Scientist: The target is a DUF4325 domain-containing protein from Rhodobacterales: MLTIDLSKLTRHKVTMLTGHPRGLEARTMYALDAIDGADETAVIVAPVELDTITPSFVQGFLAASLRHLGEENLRRKYDVSHLPSFLQEDFETGLQRLLLHLRAKNKVVH

The starting design is a 64-residue minibinder: PNPARVFFIKYNDLLDNGEKEAAQAFAESFLQAYKKDKSLKKEILAQAEVADDQFLIDLVNKLQ

Co-folded model of the target and the binder:
Amino acid sequence: MLTIDLSKLTRHKVTMLTGHPRGLEARTMYALDAIDGADETAVIVAPVELDTITPSFVQGFLAASLRHLGEENLRRKYDVSHLPSFLQEDFETGLQRLLLHLRAKNKVVH
Amino acid sequence: PNPARVFFIKYNDLLDNGEKEAAQAFAESFLQAYKKDKSLKKEILAQAEVADDQFLIDLVNKLQ
């Protein structure tokens, strides 16, 4: 089990994680491609000052993992249960938005 | 609701949809409406700096 400590992104400079490019940067910083391909799970922890994770950040952070693993395996891989409930809700909102985008794209392709 | 949260959800959504001009117009209107909110300006500047968003950096500095 690995730990993804979001304080490495916030560095006490910001109170929210936002922006698709910041989500992509986070993927590189925590090596999520490697985690997705391994038998590893990751627990996500946050600093006390973090009050928001936006859907745009979640899209950059998890879109590639969703494509690789699918929804069920993504939810097993990344443990958000130790986050405050409002951040768990932020992750869920971002994930639901990703799932809507995936469904719309599949509908157009088919 | 936190005005920075409201701002970035919409600002980043517009950018993600390729609507750069609409995102910039929204940012100008939003920051003008909240011009007295020092904590909002501080958060937006910090976010703009970590994202290298020169438009937001310039906008916040112009409104000081």

What does the site look like?

Colleague: The target offers loop residues, including Val14, Thr15, Met16, Thr18, Gly19, Thr52 and Thr54, and helical ones, including the charged Arg22, Asp90 and Arg97. The binder meets them with helices 1 and 3. All structures and binding effects here come from computational prediction, not laboratory measurement. Each trial alters the template, meaning the best design so far.

Scientist: Is N12T a gain, a loss or neutral for binding?

Colleague: A large predicted gain, and it becomes the template. On binder helix 1, Asn12 hydrogen-bonds to target Thr18 and the Gly19 backbone. Threonine bonds to Thr18 and Ser56 while resting against Thr18 and Gly19, and binder Asp16 now engages target His20. A compact side chain with both hydroxyl and methyl groups seems to suit this spot.

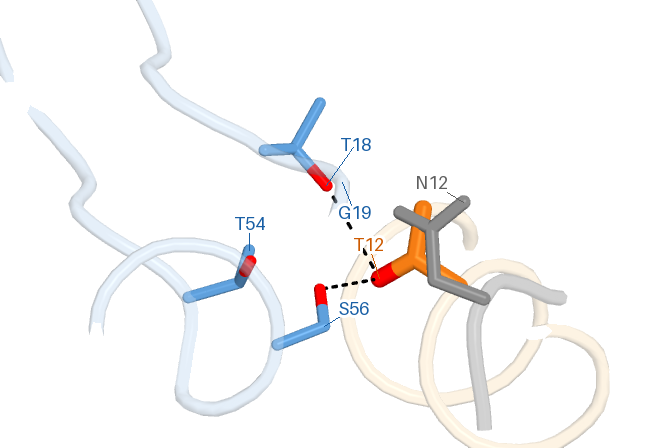
N12T beside target Thr18, Gly19 and Ser56, with the old side chain gray, the new orange and the target blue. Here and below, any dashes link polar atoms that lie close in one sampled model; a bond that most other predictions lack is treated as absent in the text.

Scientist: I'm considering ordering Q47I. Does it bind better or worse than the template?

Colleague: Worse; predicted binding drops. On binder helix 3, isoleucine still touches target Val14 and Met16, but cannot make glutamine's hydrogen bond to the Met16 backbone, a likely cost. Binder Glu43 and Val50 also lose contacts.

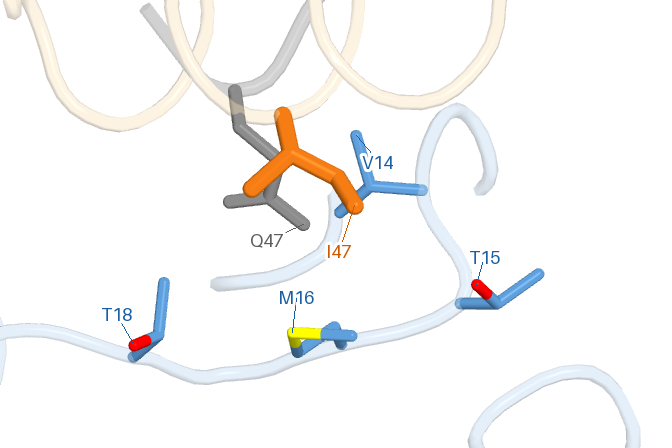
Q47I beside target Val14, Thr15 and Met16.

Scientist: Does R5Y compromise recognition of the target?

Colleague: Yes, predicted recognition suffers badly. Arg5, on binder helix 1, hydrogen-bonds to target Thr52 and forms a salt bridge with Asp90. Tyrosine probably cannot reproduce that arrangement, though no reliable complex emerges to inspect.

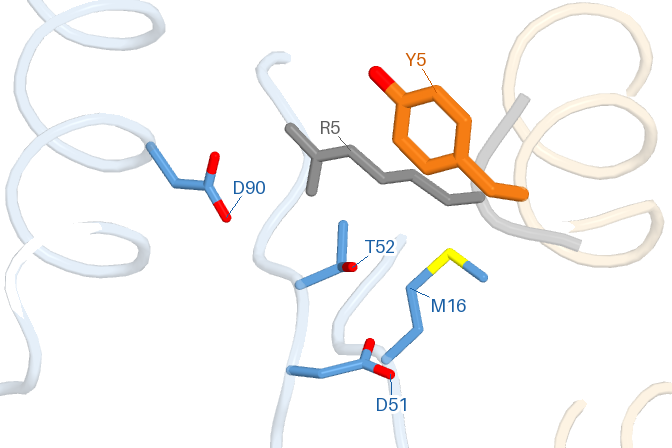
R5Y beside target Thr52 and Asp90.

Scientist: Imagine the template with only D16Y added. How would affinity compare?

Colleague: Predicted affinity is comparable, so the template stays. Asp16, on binder helix 1, hydrogen-bonds to target His20, whereas tyrosine lies against His20 and Gln59. The broader contact may offset the lost bond.

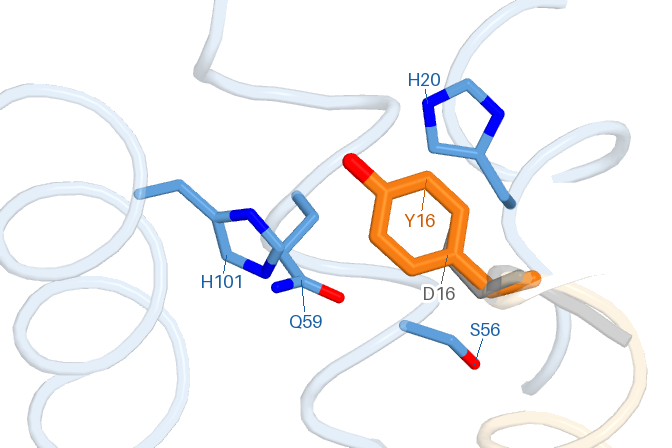
D16Y beside target His20 and Gln59.

Scientist: Describe what R5E/T12E/Q47I does to affinity.

Colleague: Predicted affinity falls. Binder Glu5 loses the bonds to target Thr52 and Asp90, and Ile47 loses the one to the Met16 backbone. Binder Glu12 bonds to target Thr18, Gly19 and Thr54, perhaps compensating partly, but these effects cannot be separated.

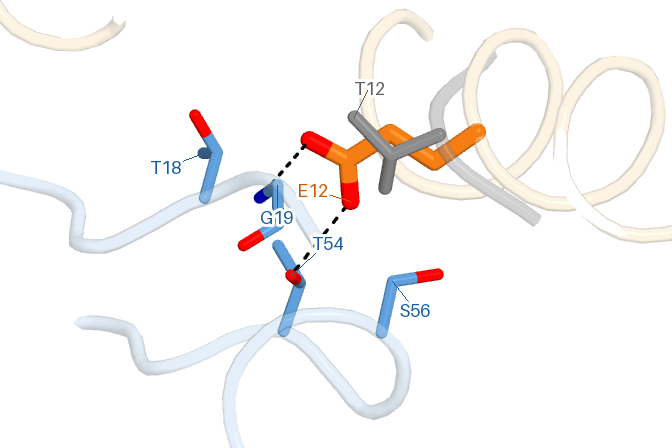
T12E beside target Thr18, Gly19 and Thr54.

Scientist: Would I9L count as an affinity-maturing change?

Colleague: No, it erodes predicted affinity. Either side chain on binder helix 1 touches target Thr54, but binder Asp16 loses its hydrogen bond to target His20. Leucine's different branching may shift how the helix sits.

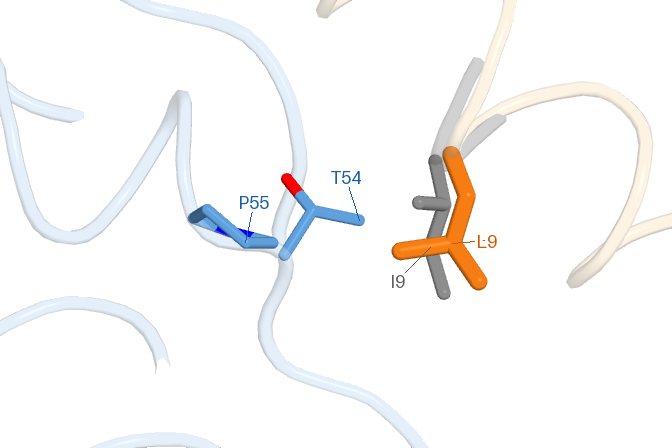
I9L beside target Thr54 and Pro55.

Scientist: Label I9D/N17Q/E43D as gain, loss or neutral.

Colleague: A large predicted loss, with no dependable docking. Binder Asp9 puts a charge where isoleucine meets target Thr54, and Asp43 may be too short for glutamate's hydrogen bonds to target Thr15. Binder Asn17 has no stable contact to lose, but blame remains unassigned.

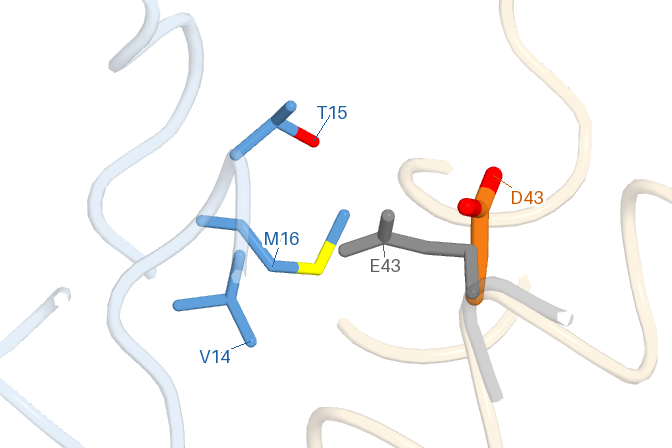
E43D beside target Val14, Thr15 and Met16.

Scientist: If I order E43S/Q47I, should I expect better or worse binding?

Colleague: Worse, by prediction. Binder Ser43 gives up glutamate's contacts with target Thr15 and Met16, and Ile47 again lacks the backbone bond. That target loop appears to prefer long polar partners.

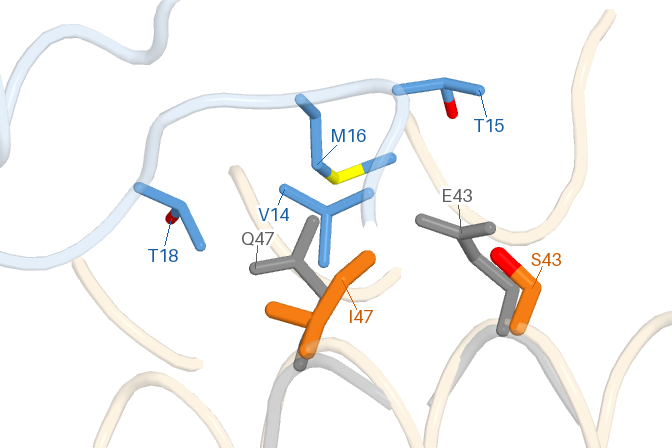
E43S/Q47I beside target Val14, Thr15 and Met16.

Scientist: Does A4F/A46F compromise recognition?

Colleague: Yes, severely in the prediction, which finds no convincing placement. Binder Ala4 sits against target Met16, while Ala46 grazes target Lys13 and Val14. Either ring could crowd the interface or disturb the binder's fold.

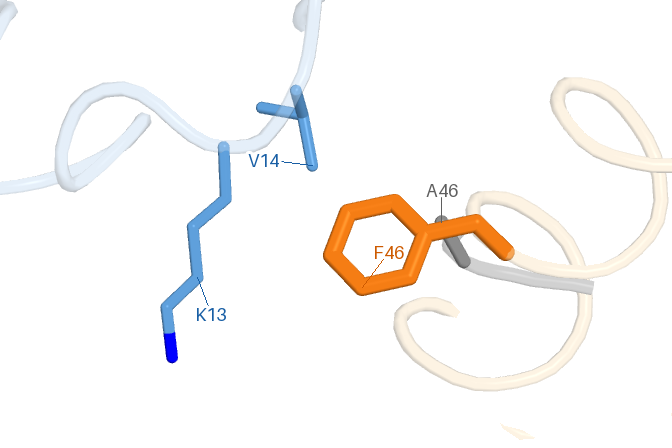
A46F beside target Lys13 and Val14.

Scientist: Suppose the only difference is F8L. How does affinity compare?

Colleague: Predicted affinity is far below the template's. Phe8, on binder helix 1, covers target Met16 and Thr18. With leucine the binding mode becomes uncertain, suggesting that this patch needs the broad, flat ring.

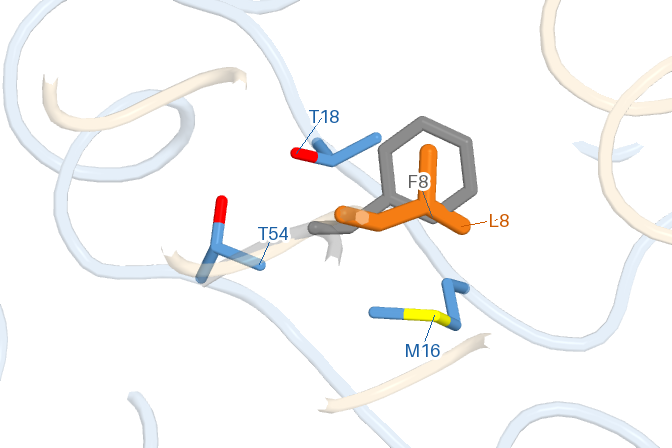
F8L beside target Met16 and Thr18.

Scientist: How does affinity respond to N2D/R5W/D13P?

Colleague: Predicted affinity falls steeply, leaving no trustworthy complex. Binder Asn2 only brushes target Asp51, but binder Arg5 and Asp13 form salt bridges with target Asp90 and Arg97, which their replacements cannot. Proline may also distort helix 1.

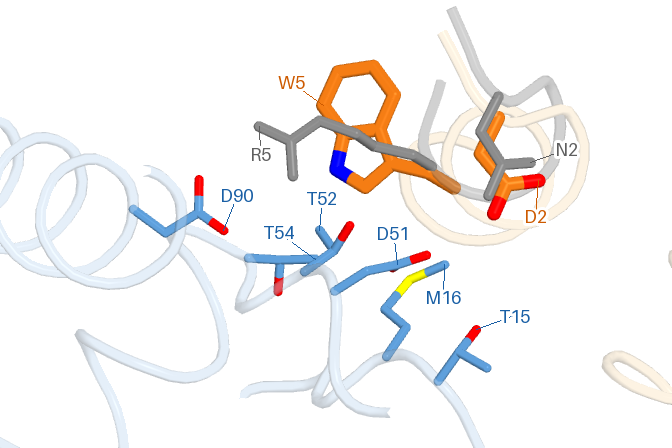
N2D/R5W beside target Asp51, Thr52 and Asp90.

Scientist: Would R5H/T12H/A46Q mature affinity?

Colleague: No, modelled affinity erodes sharply. Binder His5 still bonds to target Thr52 but loses Asp90. Binder His12 trades the hydrogen bond to target Ser56 for one to the Gly19 backbone, and Gln46 stays peripheral. Binder Asp16 and Glu43 also shed hydrogen bonds, so several causes are possible.

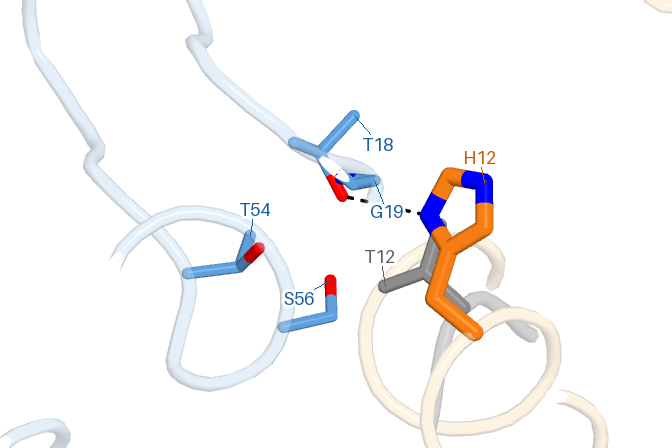
T12H beside target Thr18, Gly19 and Ser56.

Scientist: How would you label R5K: gain, loss or neutral?

Colleague: A large predicted loss. Lysine keeps the salt bridge to target Asp90 but not the hydrogen bond to Thr52, and binder Asp16 loses its bond to target His20. Charge alone seems insufficient; arginine's forked tip may serve both partners. The contacts don't establish why the earlier variant containing R5E suffers less.

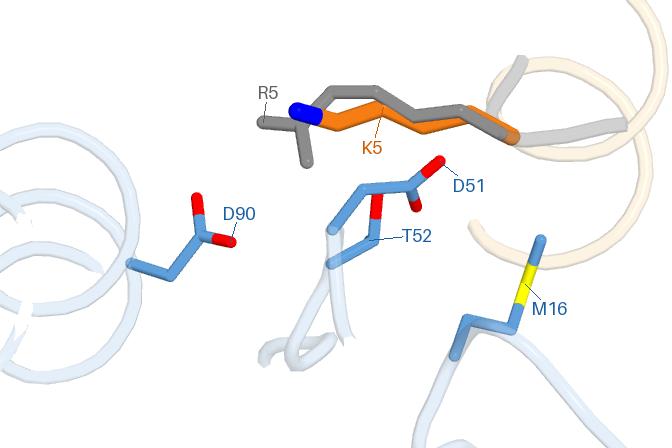
R5K beside target Thr52 and Asp90.

Scientist: I'm weighing an order for D13E. Better or worse?

Colleague: Neither; predicted binding is about the same, and the template stands. Both acids reach from binder helix 1 to pair with target Arg97, so the extra length apparently matters little.

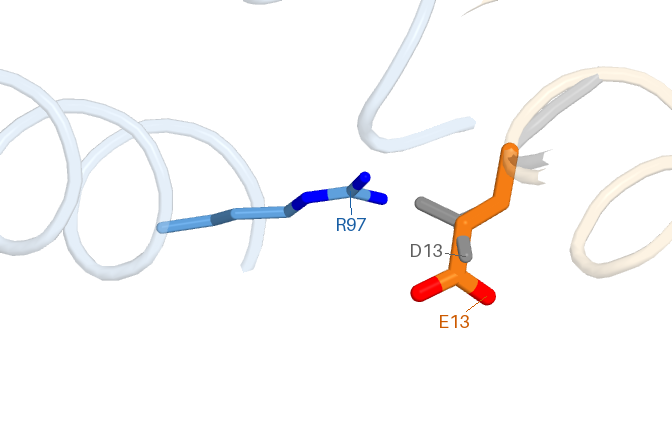
D13E beside target Arg97.

Scientist: Does A46V/A51T compromise recognition?

Colleague: No, predicted recognition improves, making this the template. On binder helix 3, Val46 skims target Lys13 and Val14 as alanine does, and Thr51 just reaches target Arg22. Meanwhile binder Thr12, Glu43 and Val50 lose contacts, and Glu43 nears the like-charged target Asp51. These contacts don't explain the gain.

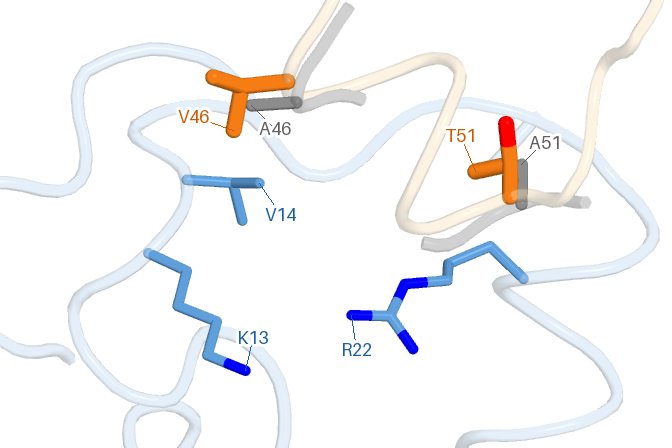
A46V/A51T beside target Lys13, Val14 and Arg22.

Scientist: Picture that template with R5T/I9V. How would affinity compare?

Colleague: It is predicted to be much lower, with no settled binding mode. Threonine lacks binder Arg5's reach toward target Thr52 and Asp90, and valine offers less surface than binder Ile9 to target Thr54 and Pro55. Either could contribute.

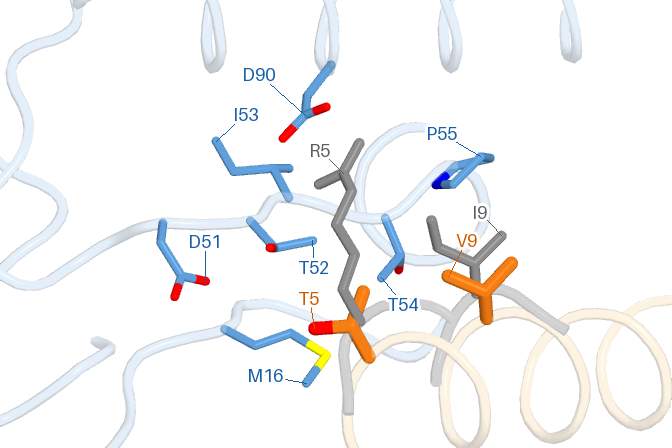
R5T/I9V beside target Thr52, Thr54, Pro55 and Asp90.

Scientist: Describe the effect of D13A/E43K/Q47R.

Colleague: Predicted affinity plunges, and the binder cannot be placed reliably. Alanine removes the acid facing target Arg97, while positive charges replace the binder's hydrogen-bonding partners for target Thr15 and Met16. Each change's share is unknown.

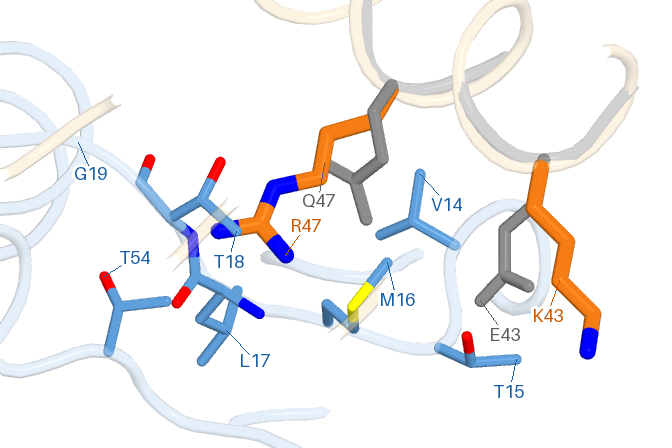
E43K/Q47R, laid onto the earlier design's pose, beside target Val14, Thr15 and Met16.

Scientist: Would D16Y/K38D/T51N be considered affinity-maturing?

Colleague: Yes, predicted affinity rises, and this becomes the template. Binder Tyr16 gives up the hydrogen bond to target His20 but lies against His20, Gln59 and His101. Binder Asn51 bonds to the backbone of target Thr18, a residue that binder Gln47 now touches too. Binder position 38 makes no lasting contact either way. D16Y alone is neutral on the earlier template, so the gain may depend on its companions or the newer background.

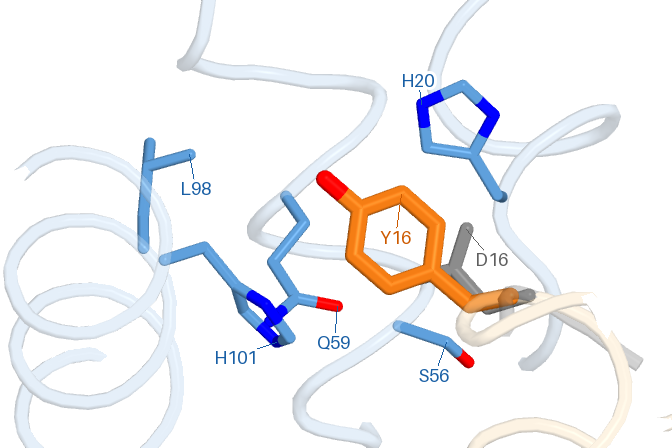
D16Y beside target His20, Gln59 and His101.

Scientist: Which design is best overall?

Colleague: The one carrying N12T/D16Y/K38D/A46V/A51N, with a confidently modelled interface and far better predicted binding than the start: PNPARVFFIKYTDLLYNGEKEAAQAFAESFLQAYKKDDSLKKEILVQAEVNDDQFLIDLVNKLQ

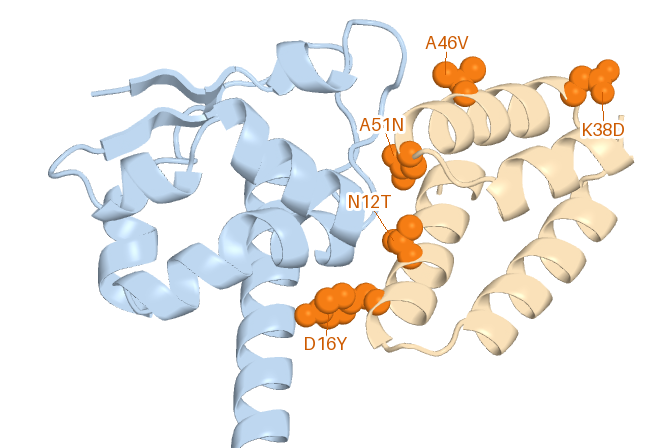
The final complex, with the target pale blue, the binder pale orange and side chains that differ from the start as orange spheres.

Scientist: So what does this target want from a binder?

Colleague: On binder helix 1, the predictions favor Arg5 to span target Thr52 and Asp90, aromatic Phe8 over Met16 and Thr18, and branched Ile9 against Thr54 and Pro55. They also favor compact Thr12 beside target Gly19 and Ser56, the clearest single improvement, and either acid at binder position 13 facing Arg97.

On helix 3, they favor long polar Glu43 and Gln47 along the target's Val14 to Met16 loop. Binder Tyr16, Asp38, Val46 and Asn51 are favored only as parts of combinations.

The predictions argue against even conservative swaps at binder positions 5, 8 and 9, and against losing Gln47's backbone bond. Also disfavored are combinations that put rings at positions 4 and 46, remove the acid at 13, or place positive charges at 43 and 47.